Designing a minibinder against glutathione S-transferase

Target, glutathione S-transferase from Pseudomonadota: MRARMALEYAGIAAEIYEISLKDKPAHLLQVSPKATVPVLVLPEGKVIDQSLEIMHWALRQQDPDGWLNTDHELTQTLIAENDGSFKQALDKYKYAIRFPERPAEIYRKQGELFLQKLEARLNVSVFLLQDRPTLADIAIFPFVRQFATVDSIWFDSSEYLKLKVWLKRLVESELFKQVMEKQTHHETV

Starting binder: MIRFPLDEDDILLFIIVRDGDKTYLIVEKEDGTPYEELVYVLPEKDISAEEAIDSFFEWLRENN

Predicted structure:
């Protein structure tokens, strides 16, 4: 999501293909159904890079509204916490059946440590760092959106009032709508 | 190593970006789950979308 938003924002052309693993072509059926896809450097000149690095690459091409024109250290700190401890809590909360050692509510409470930090920032400004969107907002909001959808009744009843407004603004933004409209279907053989 | 769990109901998005003599292949789940997106830098400038996507699944098979 966040890489797609940065690409669209920077005006970079991208081809998008959907492949359903349920309907995958016969030559792809040898992929293990239990496979995990690691983020690794592939042999023979292939490099796996992270979505945040794609966002920075896109913004180096064009940054029309100054997403990078803010506190760089704070941006990196927030995104690092999002991509680290928050993502780990989110994955366990979302896939709680795979982590049966604890109730899902324990993983939710671990994720709330970050939500509380975001809520506190949103009491100071309209967006995480400023009264306009910056890189941190675009990099973080897709993860908060996923967290909110795990138990939407709980999230909607929560005391995270500023976070709800912030999330709604980003999901209802023209950029997000454009990204969601540009999907195409392509089956490979 | 970061885990990207797959099941048979998953839908994958393949995003292909062409930058001069390189092709970037970004792989993510379509369900709005913010996975750690996989970025694949291919040294061939004119690799087809089919070849790029097949290359990802070949890599997946060899590393699982």
């Amino acid at each position: 999501m966040r890489a797609r938003m940065a690409l669209e924002y920077a005006g970079i052309a991208a081809e998008i293909y959907e492949i359903s693993l349920k309907d995958k072509p016969a030559h792809l059926l040898q992929v293990s159904p239990k496979a995990t896809v690691p983020v690794l450097v592939l042999p023979e000149g292939k490099v796996i890079d992270q979505s945040l690095e794609i966002m920075h690459w896109a913004l180096r091409q064009q940054d029309p509204d100054g997403w990078l024109n803010t506190d760089h250290e704070l941006t990196q700190t927030l995104i690092a916490e999002n991509d680290g401890s928050f993502k780990q809590a989110l994955d366990k909360y979302k896939y709680a059946i795979r982590f049966p050692e604890r109730p899902a509510e324990i993983y939710r409470k671990q994720g709330e440590l970050f939500l509380q930090k975001l809520e506190a920032r949103l009491n100071v400004s309209v967006f995480l760092l400023q009264d306009r969107p910056t890189l941190a907002d675009i990099a973080i909001f897709p993860f908060v959106r996923q967290f909110a959808t795990v138990d939407s009744i709980w999230f909607d009843s929560s005391e995270y009032l500023k976070l709800k407004v912030w999330l709604k603004r980003l999901v209802e933004s023209e950029l997000f709508k454009q990204v969601m409209e540009k999907q195409t279907h392509h089956e490979t053989v | 190593m970061i885990r990207f769990p797959l099941d048979e109901d998953d839908i994958l998005l393949f995003i292909i970006v062409r930058d001069g003599d390189k092709t970037y292949l970004i792989v993510e789940k379509e369900d709005g789950t913010p996975y750690e997106e996989l970025v694949y830098v291919l040294p061939e400038k004119d690799i087809s979308a089919e070849e790029a996507i097949d290359s990802f699944f070949e890599w997946l098979r060899e590393n699982n």

None of these binders has been made or tested, so all structures and binding effects are predictions.

Q: Assume the starting binder, our first reference, receives glutamate 37 to leucine and glutamate 50 to aspartate. Is binding predicted to drop?

A: No, it is predicted to stay level, and the reference stands. Leu37 rests against target Ser51, which the glutamate only grazes, while the shorter Asp50 loses contact with target Val189. The gain and loss may offset each other.

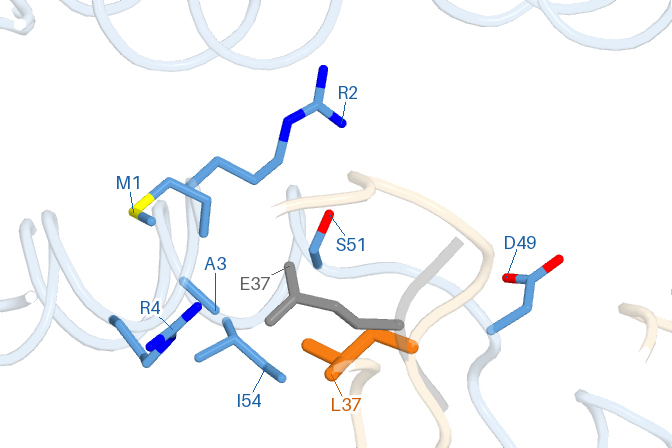
Glutamate 37 to leucine, with the old side chain gray, the new one orange, and target residues including Arg4 and Ser51 blue. The close-ups each come from a single predicted structure, whose polar contacts are dashed; only those that persist from model to model count as bonds in the text.

Q: Characterise the effect of leucine 6 to isoleucine on binding.

A: Neutral: predicted binding is essentially unaltered. Leu6, in a binder loop, contacts target Leu21 and Val37 and shares a backbone hydrogen bond with target Ala35. Isoleucine only brushes Leu21, but new contacts from binder Pro34 and Tyr35 may compensate.

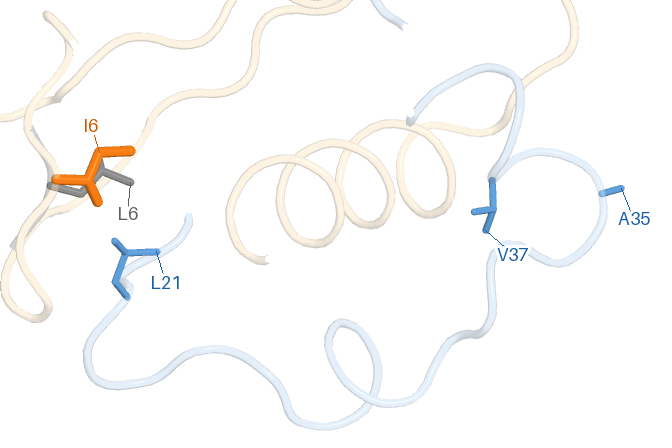
Leucine 6 to isoleucine, with target Leu21, Ala35 and Val37.

Q: Is complex formation favoured or disfavoured by glutamate 36 to aspartate with alanine 49 to valine?

A: Neither, by prediction. Shortening the acid at strand position 36 gives up contact with target Gln50 and leaves it skimming target Tyr95. In the binder's helix, Val49 meets target Tyr17 just as alanine does.

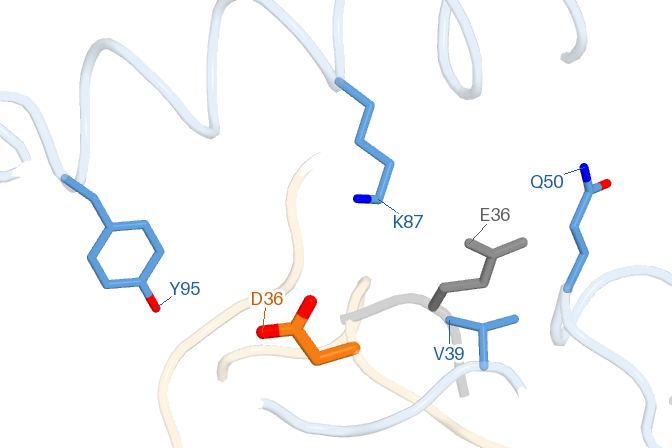
Glutamate 36 to aspartate, with target Gln50 and Tyr95.

Q: Does tyrosine 35 to glutamate strengthen or weaken the complex?

A: It strengthens the modelled complex, and this variant becomes the reference. The binder's loop residue Tyr35 has no stable partner, whereas Glu35 hydrogen bonds to target Tyr95. That bond plausibly outweighs the cost of approaching another negative charge, target Asp91.

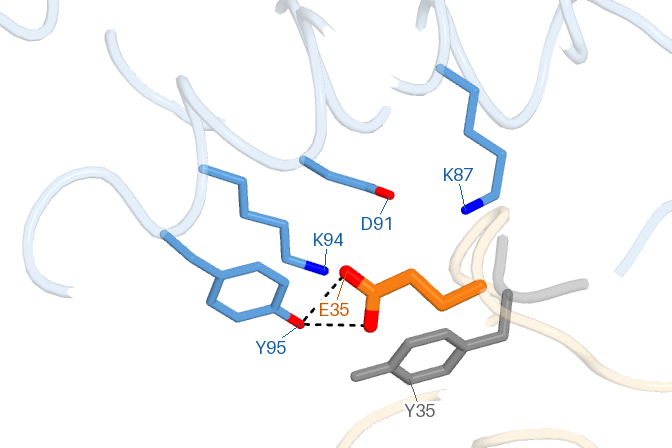
Tyrosine 35 to glutamate, with target Asp91, Lys94 and Tyr95.

Q: Could phenylalanine 57 to glycine weaken the interaction?

A: Yes, it is predicted to weaken it. From the binder's helix, Phe57 lies against a hydrophobic patch formed by target Ile19, Leu21 and Leu28. Glycine scarcely reaches Leu28, and the binder shifts position. Uncovering the patch is a likely cause, and glycine may also loosen the helix.

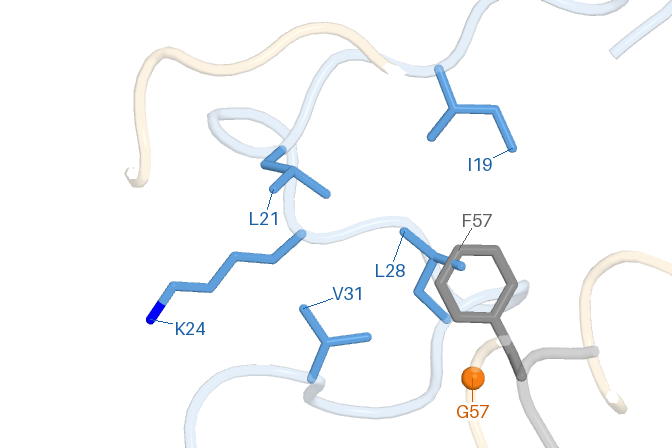
Phenylalanine 57 to glycine, with target Ile19, Leu21 and Leu28.

Q: Evaluate phenylalanine 57 to glutamine: better binder, worse binder, or equivalent?

A: A worse binder, as computed. Glutamine keeps the contact with target Leu28 but loses target Ile19 and Leu21. Since glutamine suits helices well, the missing hydrophobic ring seems a better explanation than helix stability alone.

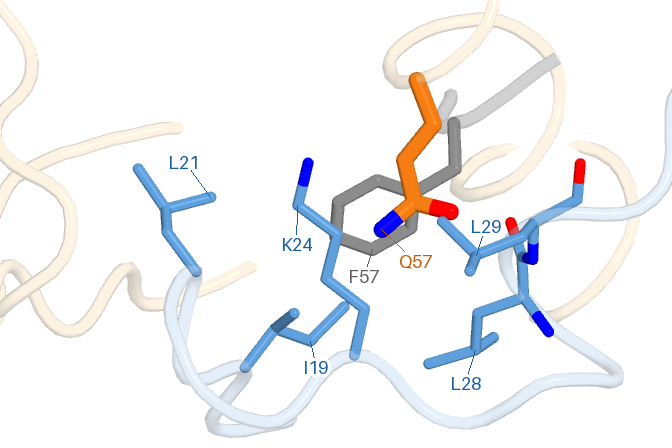
Phenylalanine 57 to glutamine, with target Ile19, Leu21 and Leu28.

Q: Assume isoleucine 2 to valine is introduced. Is binding predicted to drop?

A: No, it is predicted to hold steady. In the binder's first strand, Val2 settles against target Val39, which isoleucine touches only lightly. Both are branched, nonpolar residues suited to strands, which may make them interchangeable here.

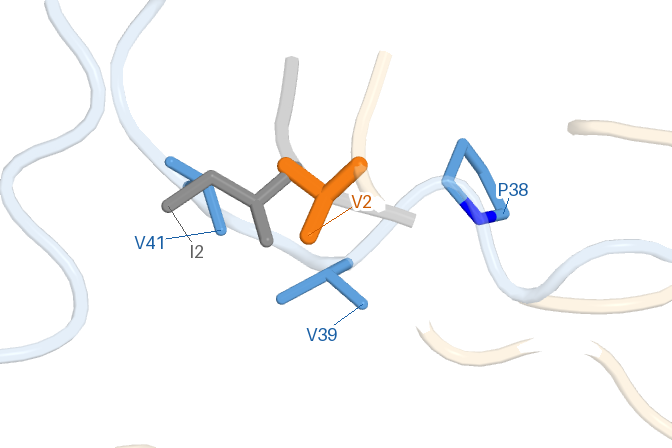
Isoleucine 2 to valine near target Val39, with the old binder overlaid on the new pose.

Q: Characterise the effect of glutamate 30 to alanine on binding.

A: Neutral: expected binding is about the same. The binder's loop residue Glu30 sits near target Glu18, and alanine removes this pairing of like charges while making only glancing contacts. The repulsion apparently costs little, and the reference keeps Glu30.

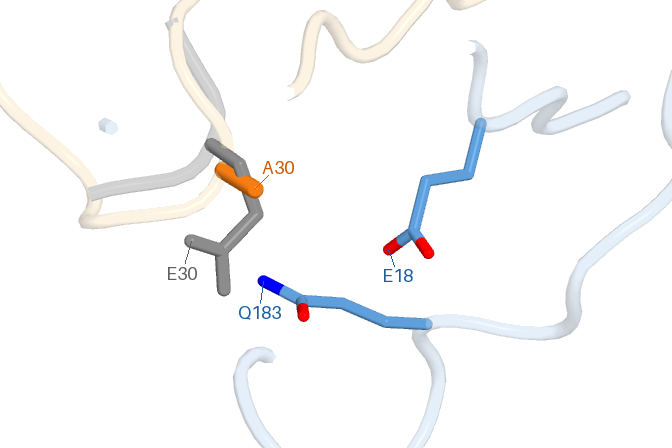
Glutamate 30 to alanine, with target Glu18 and Gln183.

Q: Is complex formation favoured or disfavoured by glutamate 36 to leucine?

A: Favoured, by prediction, and Leu36 joins Glu35 in the reference. Binder Glu36 has no lasting contact at this stage, whereas leucine nestles against target Val37. Binder Phe4 also gains contacts with target Asp91 and Tyr95. A nonpolar side chain probably suits the neighbouring valine better than either glutamate or aspartate does.

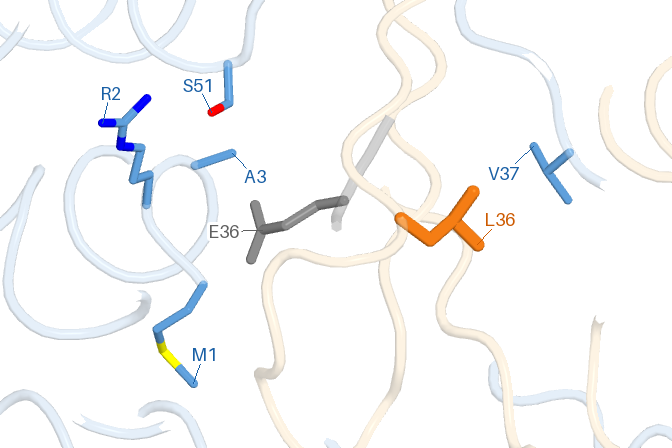
Glutamate 36 to leucine, with target Val37 and Ser51.

Q: Does proline 34 to tyrosine strengthen or weaken the complex?

A: It greatly weakens the modelled complex. Binder Pro34 fits against target Pro142, Phe143 and Gln146, while tyrosine leaves that site for target Lys94 and Tyr95. Backbone hydrogen bonds from binder Lys29 and Glu30 to target Arg4 also disappear. Proline's compact, rigid ring may both fill the site and shape its loop.

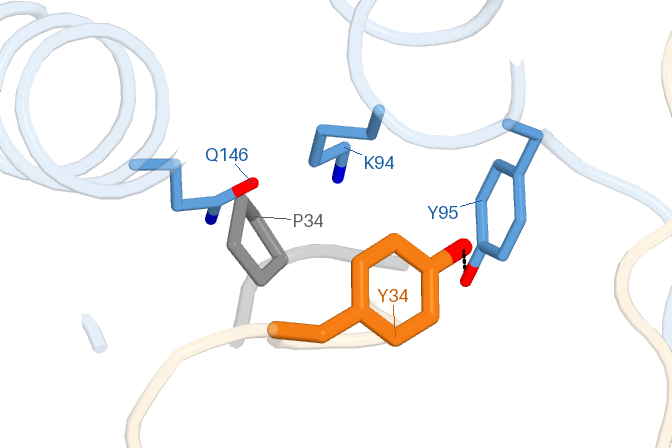
Proline 34 to tyrosine near target Lys94, Tyr95 and Gln146, with the old binder overlaid on the new pose.

Q: Could proline 5 to isoleucine with phenylalanine 57 to tyrosine weaken the interaction?

A: Yes, weaker binding is expected. Binder Ile5 keeps proline's contact with target Arg98 and adds target Tyr95. Binder Tyr57, however, trades target Ile19, Leu21, Leu28 and Val31 for Lys24, and the pose moves. Its hydroxyl may be unwelcome on the hydrophobic patch, though neither mutation is tested alone.

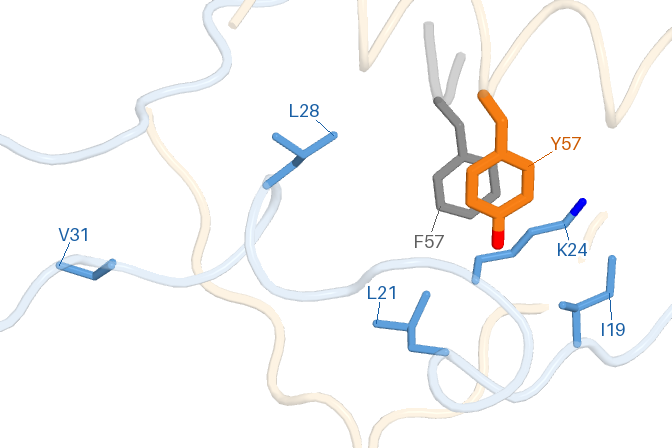
Phenylalanine 57 to tyrosine, with target Ile19, Leu21, Lys24, Leu28 and Val31.

Q: Evaluate leucine 13 to methionine with phenylalanine 57 to leucine: better binder, worse binder, or equivalent?

A: A worse binder, by prediction. In the binder's second strand, Met13 retains target Arg4 and Ile16 but loses Glu18 and Gln183. Binder Leu57 reaches only Leu28 of the target's hydrophobic patch. This suggests that size matters at position 57 as well as hydrophobicity, but either mutation could be responsible.

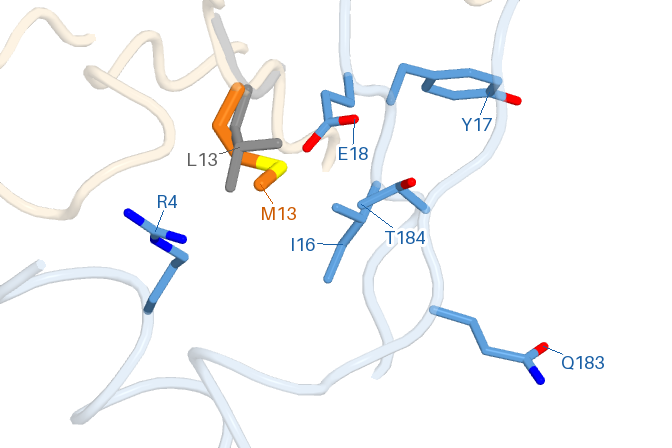
Leucine 13 to methionine, with target Arg4, Ile16, Glu18 and Gln183.

Q: Assume leucine 13 to asparagine and leucine 36 to glutamate are introduced. Is binding predicted to drop?

A: Yes, it is predicted to drop sharply. Asn13 only skims target Arg4, Glu18 and Gln183, where leucine makes close contact. Glu36 loses target Val37, and the binder moves. Undoing the helpful Leu36 probably explains some of the loss, and the polar residue at position 13 may add to it.

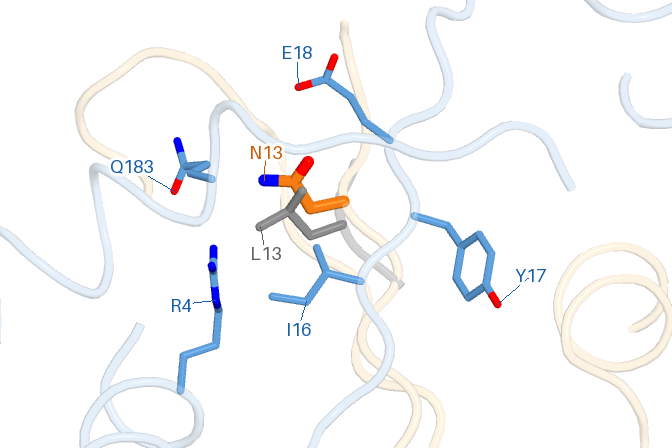
Leucine 13 to asparagine, with target Arg4, Ile16, Glu18 and Gln183.

Q: Characterise the effect of tyrosine 40 to phenylalanine with aspartate 54 to asparagine.

A: Favourable: predicted binding improves, and both mutations enter the reference. In the binder's fourth strand, Phe40 loses tyrosine's contact with target Leu42. In its helix, Asn54 replaces a hydrogen bond to target His27 with one to the backbone of target Leu29, and rests against target Leu28 and Leu29. A neutral amide may suit these leucines better than an acid, but the gain can only be assigned to the pair.

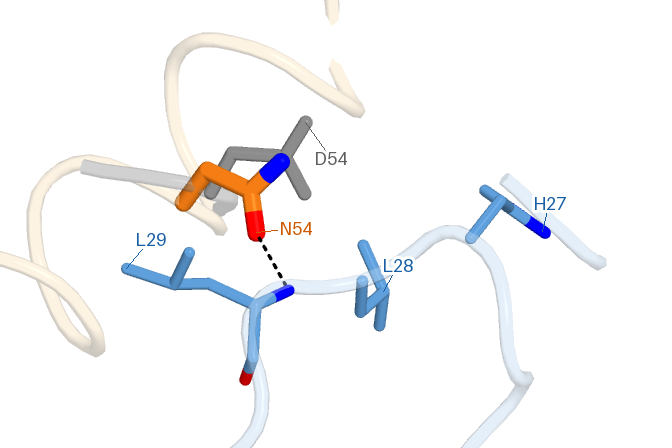
Aspartate 54 to asparagine, with target His27, Leu28 and Leu29.

Q: Is complex formation favoured or disfavoured by proline 5 to glutamate with proline 34 to tyrosine?

A: Strongly disfavoured, as computed, so the reference stands. Binder position 5 makes only faint contacts either way. Tyr34 again abandons target Pro142, Phe143 and Gln146, leaning on target Lys94 instead. Its large effect as a single mutation makes it the likely cause.

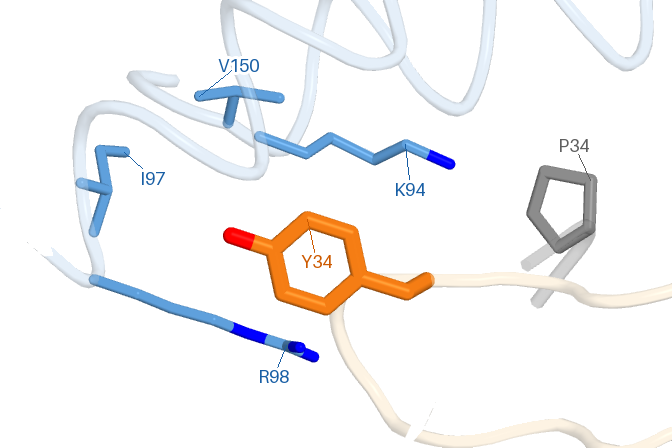
Proline 34 to tyrosine near target Lys94 and Arg98, with the old binder overlaid on the new pose.

The best design carries tyrosine 35 to glutamate, glutamate 36 to leucine, tyrosine 40 to phenylalanine and aspartate 54 to asparagine. It is predicted to bind far better than the starting design, and its interface is modelled with confidence.

Final binder: MIRFPLDEDDILLFIIVRDGDKTYLIVEKEDGTPELELVFVLPEKDISAEEAINSFFEWLRENN

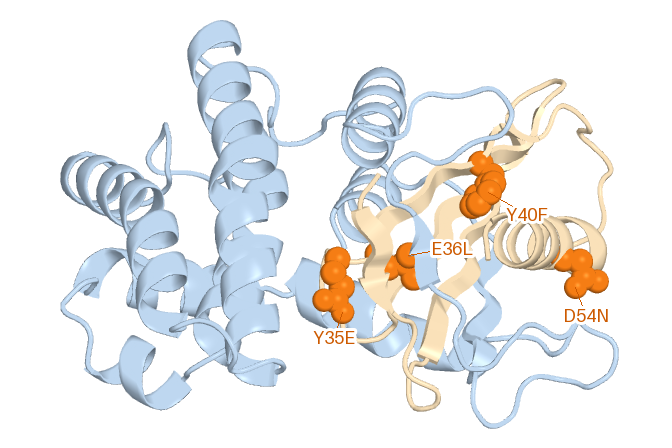
The final complex, with the target pale blue, the binder pale orange and the mutated side chains as orange spheres.

The predictions favour a binder whose first two strands pair with the target's backbone: binder Ile2 and Phe4 with target Val39 and Val37, and binder Leu12, Phe14 and Ile16 with target Ile19, Tyr17 and Glu15. On that frame, they favour compact Pro34 against target Pro142 and Phe143, the large nonpolar ring of Phe57 near target Leu21 and Val31, and hydrophobic Leu36 against target Val37.

They also favour glutamate at binder position 35, which in the final model forms a salt bridge with target Lys94 and a hydrogen bond with target Gln146. Support for binder Leu13, Phe40 and Asn54 comes only from paired mutations. The changes to avoid are tyrosine at binder position 34, smaller or more polar residues at 57, and a return to an acid at 36.